Target, a DUF2384 domain-containing protein from Gammaproteobacteria: MAERKGCSAADVQRAAIELFEGNCVAADHWLHQEAVGLGRKRPIDVMERNTQQVLDLIGRLEHGVFT

Starting binder, a nanobody of 126 residues, numbered sequentially rather than by an antibody scheme: QVQLVESGGGLVQAGGSLRLSCAASGRTSDIDAMGWFRQAQGKEREFVATIITVTGRTYYTNSVKGRFTISRDDATNTVYLQMNSLKPEDTAIYYCAADDGRNDRPLSDPDAYNYWGQGTQVTVSS

Modelled complex:
């Protein structure tokens, strides 16, 4: 949800924090950067309307090498 | 767009070492991962190693673990493959590849990567 910011329990925010191994500052920075995988939109701007798209991007960066 | 240029290939004796370089230019901020693939004569292109640009995490195919190290220099957008303890079966054309995140495929799959270098030959003699 839009209310879950920084190190909140939001699924996207939690997944980003896990990608960055608990570094909430790096995760928050990443959420505010444009991503080609999101059509050059920021994760923070996409996650309310298409949460799964952002979760899929994070998952690919974290786990998507062999599967 | 992104352009990739490999260098560092050559002929080396078994047990020797080589370091491959891949310089990226263009819209390099688009890149999510950079990796190395290789293709031996008569075989399909196979995954060697990849590095995730935002986290620095590295991944390797099993046959090169402990012998090869992928690394990245953020300042120059250059990725390296340090190849130690080389074996004749490491002989192949080595390709650098870059993923910008638009393909929904595993990063060990060559089809995940949008940009490719020209390849550099590595030959390991016995």
């Amino acid at each position: 949800m839009a209310e879950r910011k920084g190190c909140s329990a939001a699924d996207v925010q939690r997944a980003a924090i896990e990608l960055f191994e608990g570094n909430c500052v790096a995760a928050d920075h990443w959420l505010h950067q444009e991503a080609v995988g999101l059509g050059r939109k920021r994760p923070i701007d996409v996650m309310e309307r298409n949460t799964q798209q952002v979760l899929d991007l994070i998952g690919r960066l974290e786990h998507g090498v062999f599967t | 767009q992104v352009q990739l240029v490999e260098s560092g290939g050559g002929l080396v004796q078994a047990g020797g070492s080589l370091r491959l370089s891949c310089a990226a230019s263009g819209r390099t901020s688009d890149i999510d991962a950079m990796g190395w693939f290789r293709q031996a004569q008569g075989k399909e292109r196979e995954f060697v190693a990849t590095i995730i640009t935002v986290t620095g995490r590295t991944y390797y195919t099993n046959s090169v673990k402990g012998r090869f190290t992928i690394s990245r220099d953020d300042a120059t957008n250059t990725v390296y493959l340090q190849m130690n303890s080389l074996k004749p079966e490491d002989t192949a054309i080595y390709y650098c590849a870059a993923d910008d995140g638009r393909n929904d495929r595993p990063l060990s799959d060559p089809d995940a990567y949008n940009y490719w270098g020209q390849g550099t030959q590595v030959t390991v003699s016995s």

In the starting model, the binder's CDR3 lay against the target's helical Arg60 and its C-terminal tail, Gly64 to Thr67. CDR2 met the target's Leu19, Phe20, Glu21 and Glu62 as well as the tail, while CDR1 reached its Val36, Arg40 and Leu61. All structures and binding effects described here were computed, not measured. Each round introduced mutations into the reference, meaning the best binder so far, and was judged against it.

The first round put lysine in place of Arg57 in CDR2 and asparagine in place of Asp100 in CDR3. Arg57 formed salt bridges with the target's Glu21 and Glu62 and a hydrogen bond to its Leu19 backbone; Asp100 rested on the target's Val36. The predicted effect was strongly negative. No reliable binding pose emerged, and although both mutations looked conservative, the round could not show which was responsible.

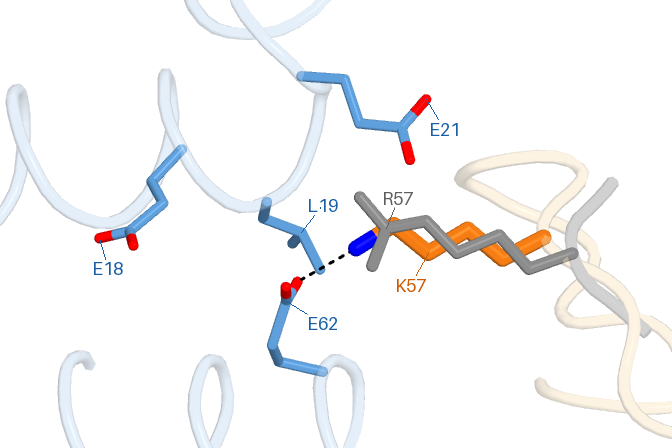
Lysine in place of Arg57 near target Glu18, Leu19, Glu21 and Glu62, with the old side chain gray, the new one orange and the target's residues blue. Dashes in these pictures mark polar contacts in a single prediction; a bond that most other predictions lack is treated as absent in the text.

Next came methionine in place of Thr55 in CDR2 and leucine in place of Pro106 in CDR3, which touched the target's Leu19 and Thr67, respectively. The modelled interface was essentially unchanged. Met55 extended to the target's Phe20, Leu106 lay along its tail, and the binder's Ile52 settled against target Leu61. However, the binder's Arg57 and Leu107 lost their hydrogen bonds to the backbones of target Leu19 and Val65. Gains and losses may have cancelled, and the pair was not kept.

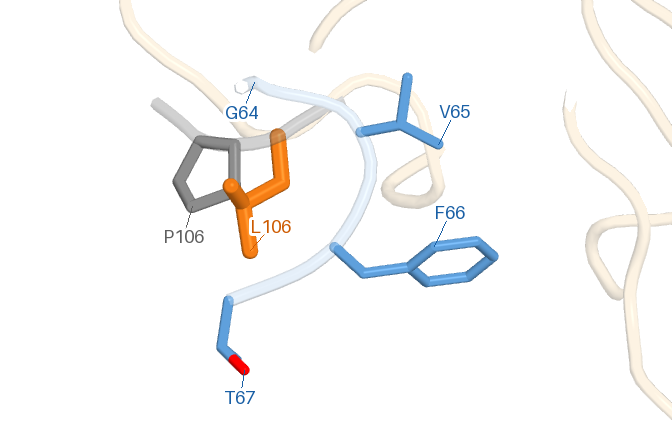
Leucine in place of Pro106, with target Gly64, Val65, Phe66 and Thr67.

Round three tried threonine in place of Ile52, a CDR2 residue that only grazed the target's Leu61. The modelled interface deteriorated sharply, leaving no dependable pose. So faint a contact hardly explains this; the nonpolar isoleucine may have supported the loop's shape in a way the smaller, more polar threonine could not.

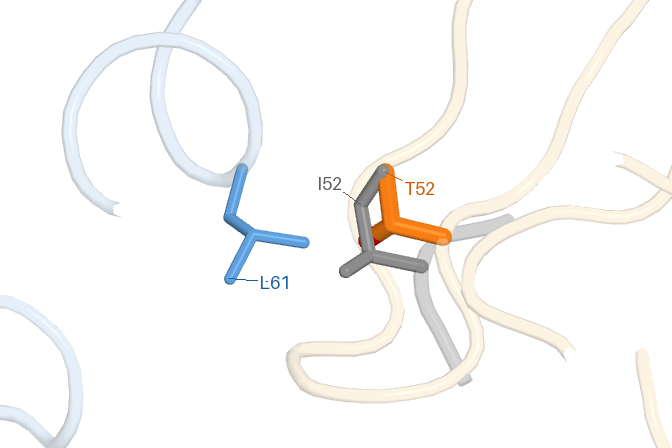
Threonine in place of Ile52, with target Leu61.

Lysine in place of Arg57 was then tested alone, at the position facing the target's Leu19, Glu21 and Glu62. The predicted effect was neutral, and the reference stayed. Lys57 still leaned on Glu21 but made neither the salt bridges nor the hydrogen bond, which therefore seemed dispensable. By inference, the first round's loss came from changing the binder's Asp100, or from the combination.

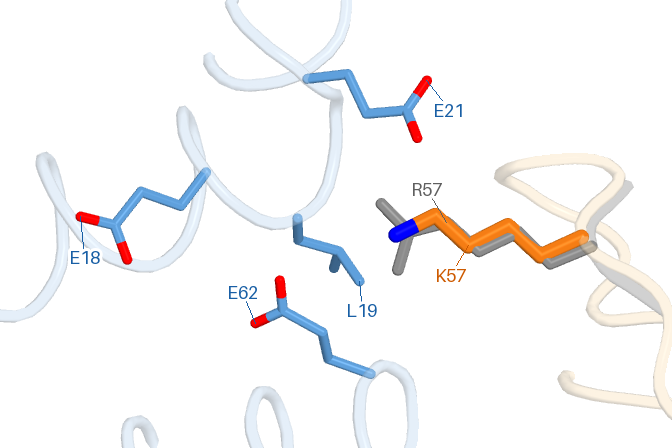
Lysine in place of Arg57, with target Glu18, Leu19, Glu21 and Glu62.

Round five placed two mutations in CDR3: asparagine in place of Gly101, which brushed the target's Gly37 and Arg60, and serine in place of Asp104, which had no consistent partner. The modelled interface improved, and this variant became the reference. Asn101 formed a hydrogen bond with the target's Arg60, whereas Ser104 merely skimmed that residue. An amide able to accept a bond from arginine, where glycine offered no side chain, is a plausible explanation, though the two mutations were never separated.

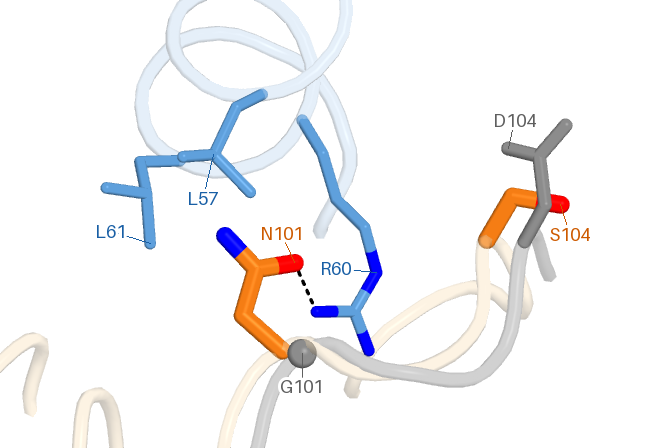
Asparagine in place of Gly101 and serine in place of Asp104, with target Leu57, Arg60 and Leu61.

Also in CDR3, lysine in place of Arg102 was paired with glutamine in place of Leu107. Arg102 lay on the target's Val36. Leu107 nestled against the target's Arg60 and Val65, and its main chain was hydrogen-bonded to those of Gly64 and Val65. The predicted effect was markedly negative, and the complex could not be modelled with confidence. A polar amide may have suited leucine's nonpolar contacts poorly, but the lysine could also have contributed.

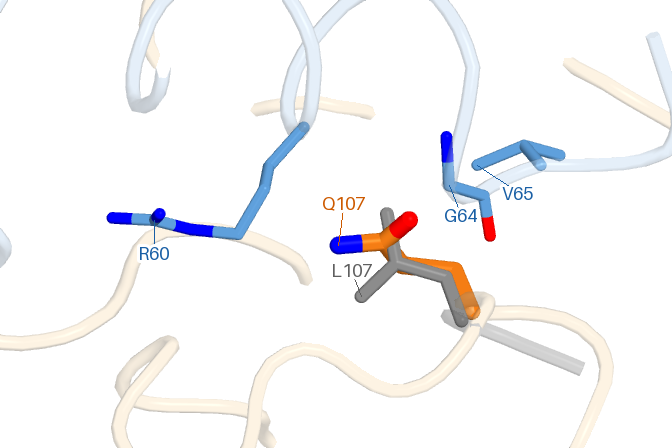
Glutamine in place of Leu107, with target Arg60, Gly64 and Val65.

Round seven combined tryptophan in place of Ile52, by now packed against the target's Leu61, with valine in place of Asp100, beside the target's Val36. Here the modelled interface deteriorated greatly, and no convincing pose was found. Tryptophan may have been too bulky, or the aspartate may have helped to organize CDR3; both positions had already featured in large losses.

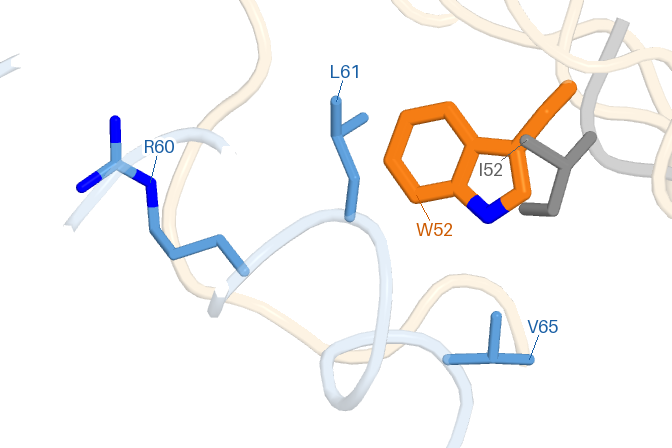
Tryptophan in place of Ile52, with target Arg60, Leu61 and Val65.

The following round introduced proline in place of Val54 in CDR2 and valine in place of Ser108 in CDR3. Val54 touched the target's Phe20, while Ser108 lay on its Phe66 and bonded to its Val65 backbone through both main chain and side chain. The predicted effect was positive, and both mutations were carried forward.

Pro54 now met the target's Trp30 as well as Phe20. Val108 gave up the hydroxyl's bond but kept the main-chain one and packed against both Val65 and Phe66, although the binder's Phe47 and Pro106 lost contact with Phe66. Compact nonpolar side chains probably suited these two hydrophobic patches, but neither mutation could be credited individually.

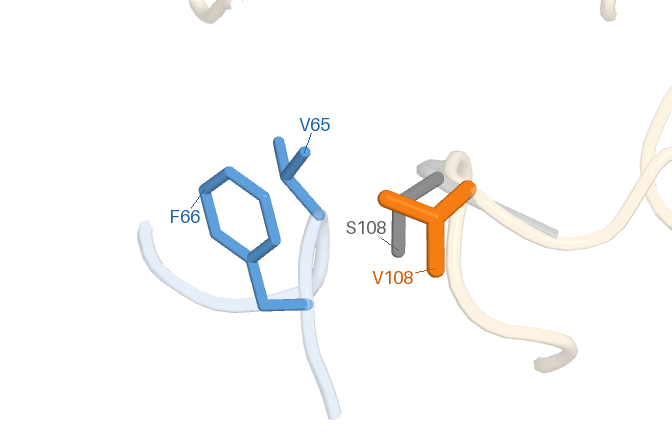
Valine in place of Ser108, with target Val65 and Phe66.

Round nine made two CDR2 mutations, isoleucine in place of Thr55 and phenylalanine in place of Tyr59. In this reference, Thr55 contacted the target's Leu19 and Phe20, and Tyr59 its Val65 and Phe66. A large negative effect was predicted, with no trustworthy pose. Each mutation removed a hydroxyl, but neither hydroxyl was bonded to the target at this stage, so the contacts left the loss unexplained.

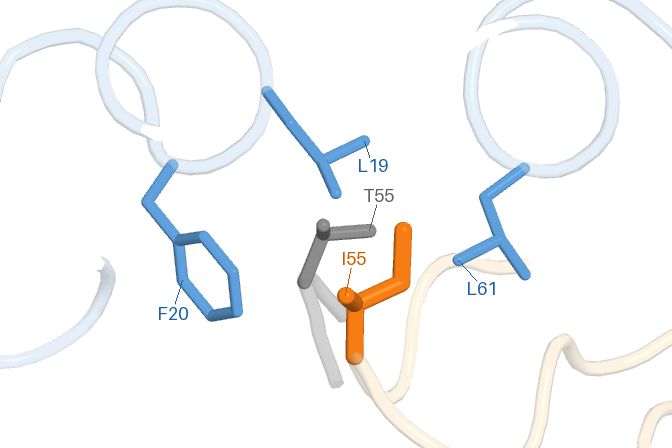
Isoleucine in place of Thr55, with target Leu19, Phe20 and Leu61.

Serine in place of Asp100 then accompanied isoleucine in place of Leu107, altering the residues that lay on the target's Val36 and on its Arg60 and Val65. The modelled interface deteriorated severely, and the binder's placement became uncertain. Isoleucine branches closer to the main chain than leucine and might have disturbed the backbone pairing with the target's tail, though losing the aspartate was an equally possible cause.

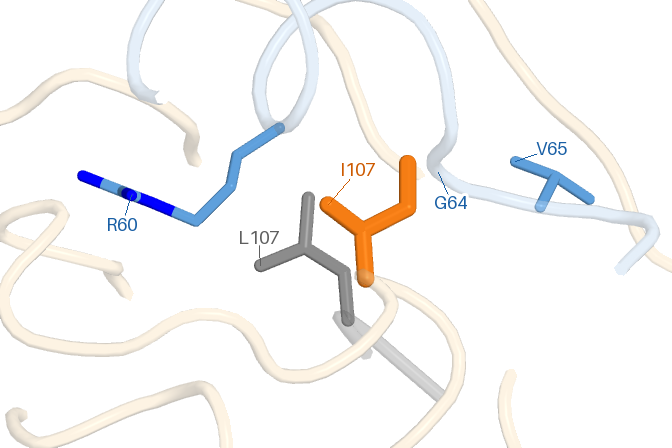
Isoleucine in place of Leu107, with target Arg60, Gly64 and Val65.

Round eleven turned to CDR1, with glutamine in place of Asp32, which sat against the target's Leu61. The modelled interface improved substantially, giving a new reference. Gln32 formed a hydrogen bond with the target's Trp30. In addition, the binder's Asn101 gained a hydrogen bond to the target's Leu57 backbone and packed against Leu61. The longer, neutral side chain probably helped both by reaching the tryptophan and by removing a charge from beside a leucine.

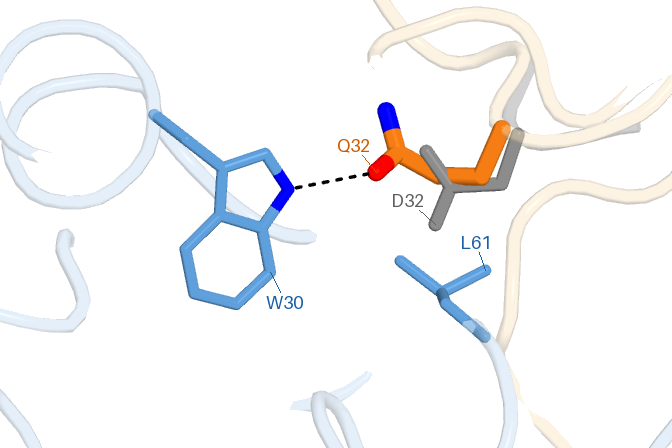
Glutamine in place of Asp32, with target Trp30 and Leu61.

Proline in place of Leu107 followed, a single mutation where the binder packed on the target's Arg60 and Val65 and paired with the backbone of Gly64 and Val65. The predicted effect was strongly negative. No credible pose remained. Proline has no backbone NH to donate and lacks leucine's reach, so it probably compromised both the pairing and the packing.

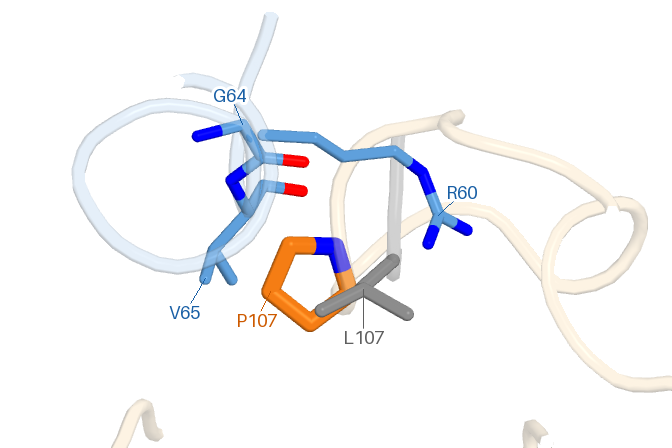
Proline in place of Leu107, laid onto the earlier design's pose, with target Arg60, Gly64 and Val65.

Round thirteen tested leucine in place of Pro54, which rested on the target's Phe20 and Trp30. The modelled interface deteriorated considerably. Leu54 touched the same aromatic residues, but the binder's Gln32 lost its hydrogen bond to Trp30 and lay against the target's Leu61 instead. Larger than either valine or proline, leucine may have crowded this corner, showing how a mutation can keep its own contacts yet disturb those of another loop.

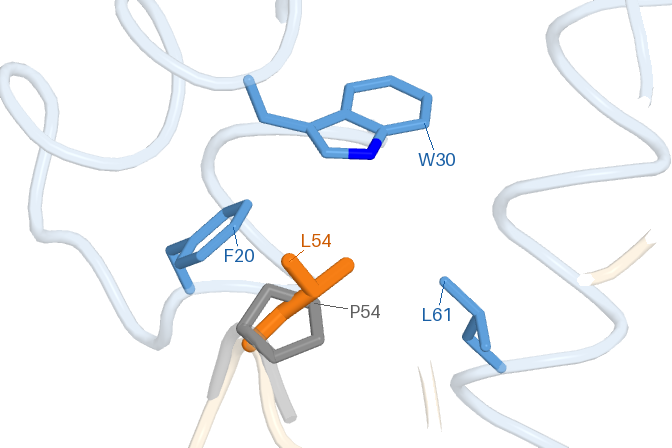
Leucine in place of Pro54, with target Phe20, Trp30 and Leu61.

Lysine in place of Arg57 returned in the newer background, where the arginine packed on the target's Glu21, formed a salt bridge with it and bonded to the Leu19 backbone. No appreciable effect was predicted. This time lysine reproduced all of those contacts, suggesting that either basic residue could serve. Arginine was retained.

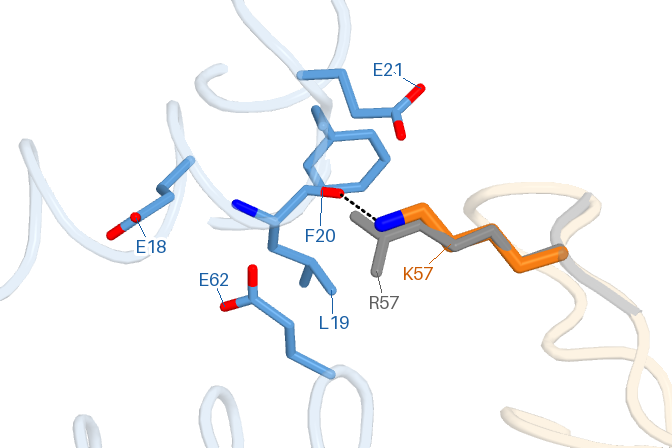
Lysine in place of Arg57, with target Glu18, Leu19, Phe20, Glu21 and Glu62.

In round fifteen, the mutation was phenylalanine in place of Thr55, next to the target's Leu19 and Phe20. Its predicted effect was heavily negative. The ring kept contact with Phe20 but left Leu19 for the target's Leu61 and Glu62. The binder's Gln32 also came against Leu61, and its Arg57 lost the bond to the Leu19 backbone. That bond had been lost before at no net cost, so a likelier reason was a rigid ring fitting badly where flexible methionine had been accommodated.

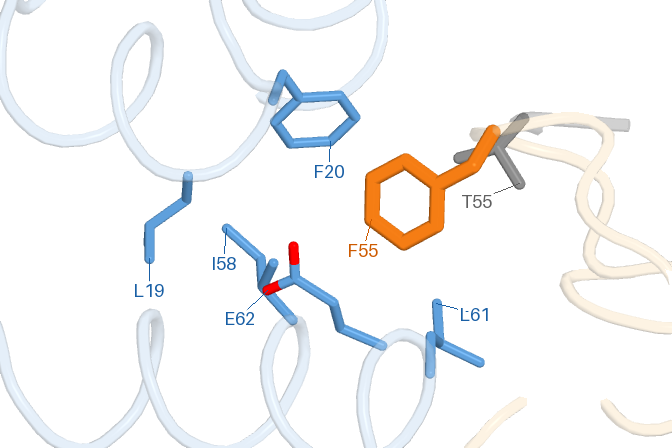
Phenylalanine in place of Thr55, with target Leu19, Phe20, Ile58, Leu61 and Glu62.

The next pair was tyrosine in place of Gln32, the hydrogen-bond partner of the target's Trp30, and lysine in place of Pro106, which touched the target's Thr67. The modelled interface deteriorated drastically, and no pose could be assigned reliably. Tyrosine may not have matched glutamine's bonding geometry, or a charge may have been unwelcome beside the largely nonpolar tail.

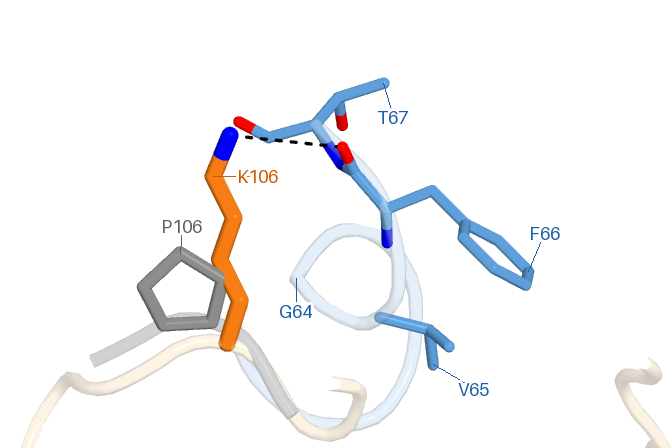
Lysine in place of Pro106, with target Gly64, Val65, Phe66 and Thr67.

Round seventeen brought histidine in place of Asn103, whose backbone bonded to the target's Arg60, and phenylalanine in place of Leu107, which lay against Arg60 and the tail. The predicted effect was steeply negative, with the binding mode left unresolved. Either ring might have displaced the CDR3 main chain from its partners.

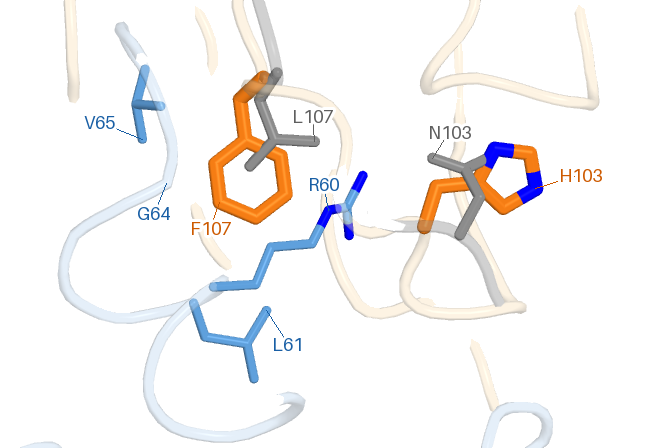
Phenylalanine in place of Leu107 and histidine in place of Asn103, laid onto the earlier design's pose, with target Arg60, Leu61, Gly64 and Val65.

Round eighteen examined lysine in place of Arg105, another CDR3 residue bonded through its backbone to the target's Arg60. The modelled interface held steady, and the mutation was not adopted. Lys105 kept the bond, as expected of a contact that did not involve the side chain.

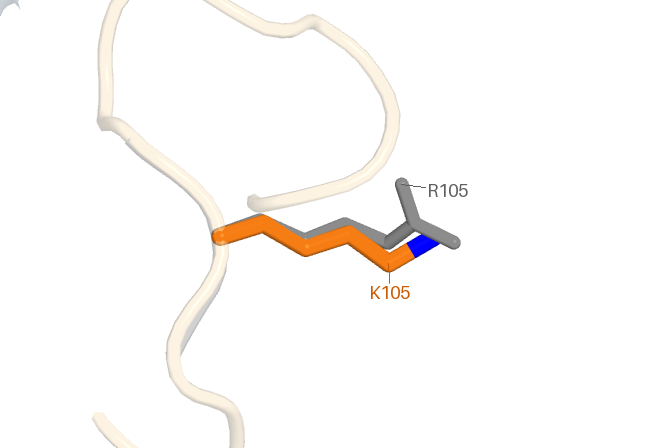
Lysine in place of Arg105, with no target residue close enough to be drawn.

The best design overall was thus the reference from round eleven, carrying Gln32, Pro54, Asn101, Ser104 and Val108. Its interface was modelled with confidence and was predicted to be much better than the starting one.

Final binder: QVQLVESGGGLVQAGGSLRLSCAASGRTSDIQAMGWFRQAQGKEREFVATIITPTGRTYYTNSVKGRFTISRDDATNTVYLQMNSLKPEDTAIYYCAADDNRNSRPLVDPDAYNYWGQGTQVTVSS

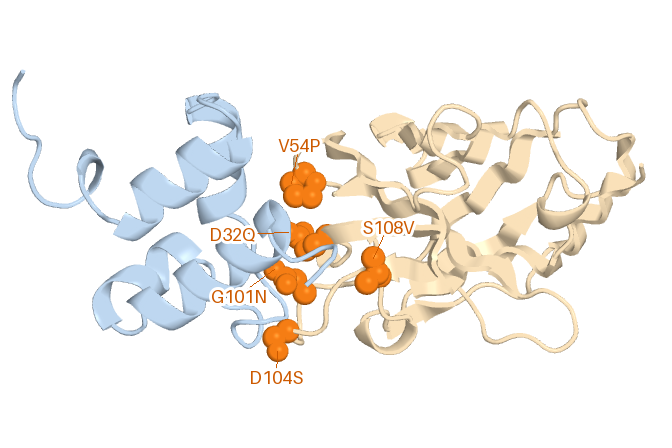
The whole final complex, with the target pale blue, the binder pale orange and the side chains that differ from the start as orange spheres.

For this target, the predictions favor a CDR3 that pairs with the Gly64 and Val65 backbone and surrounds Arg60. In the binder, that meant leucine at 107, a compact nonpolar residue such as valine at 108, a salt bridge from Asp99, and hydrogen bonds from Asn101 and the main chain at 103 and 105. Facing the target's Phe20, Trp30 and Leu61, they favor proline at binder position 54, isoleucine at 52 and a neutral amide at 32, the clearest single gain. Arginine and lysine served about equally at 57 and 105.

The predictions argue against leucine at binder position 54, phenylalanine at 55, threonine at 52 and proline at 107. Every variant that replaced the binder's Leu107 or Asp100 fared much worse, so both are best left alone, although Asp100 was never changed by itself and Leu107 only once. Overall, modest side chains that added polar bonds or snug packing were favored over added bulk.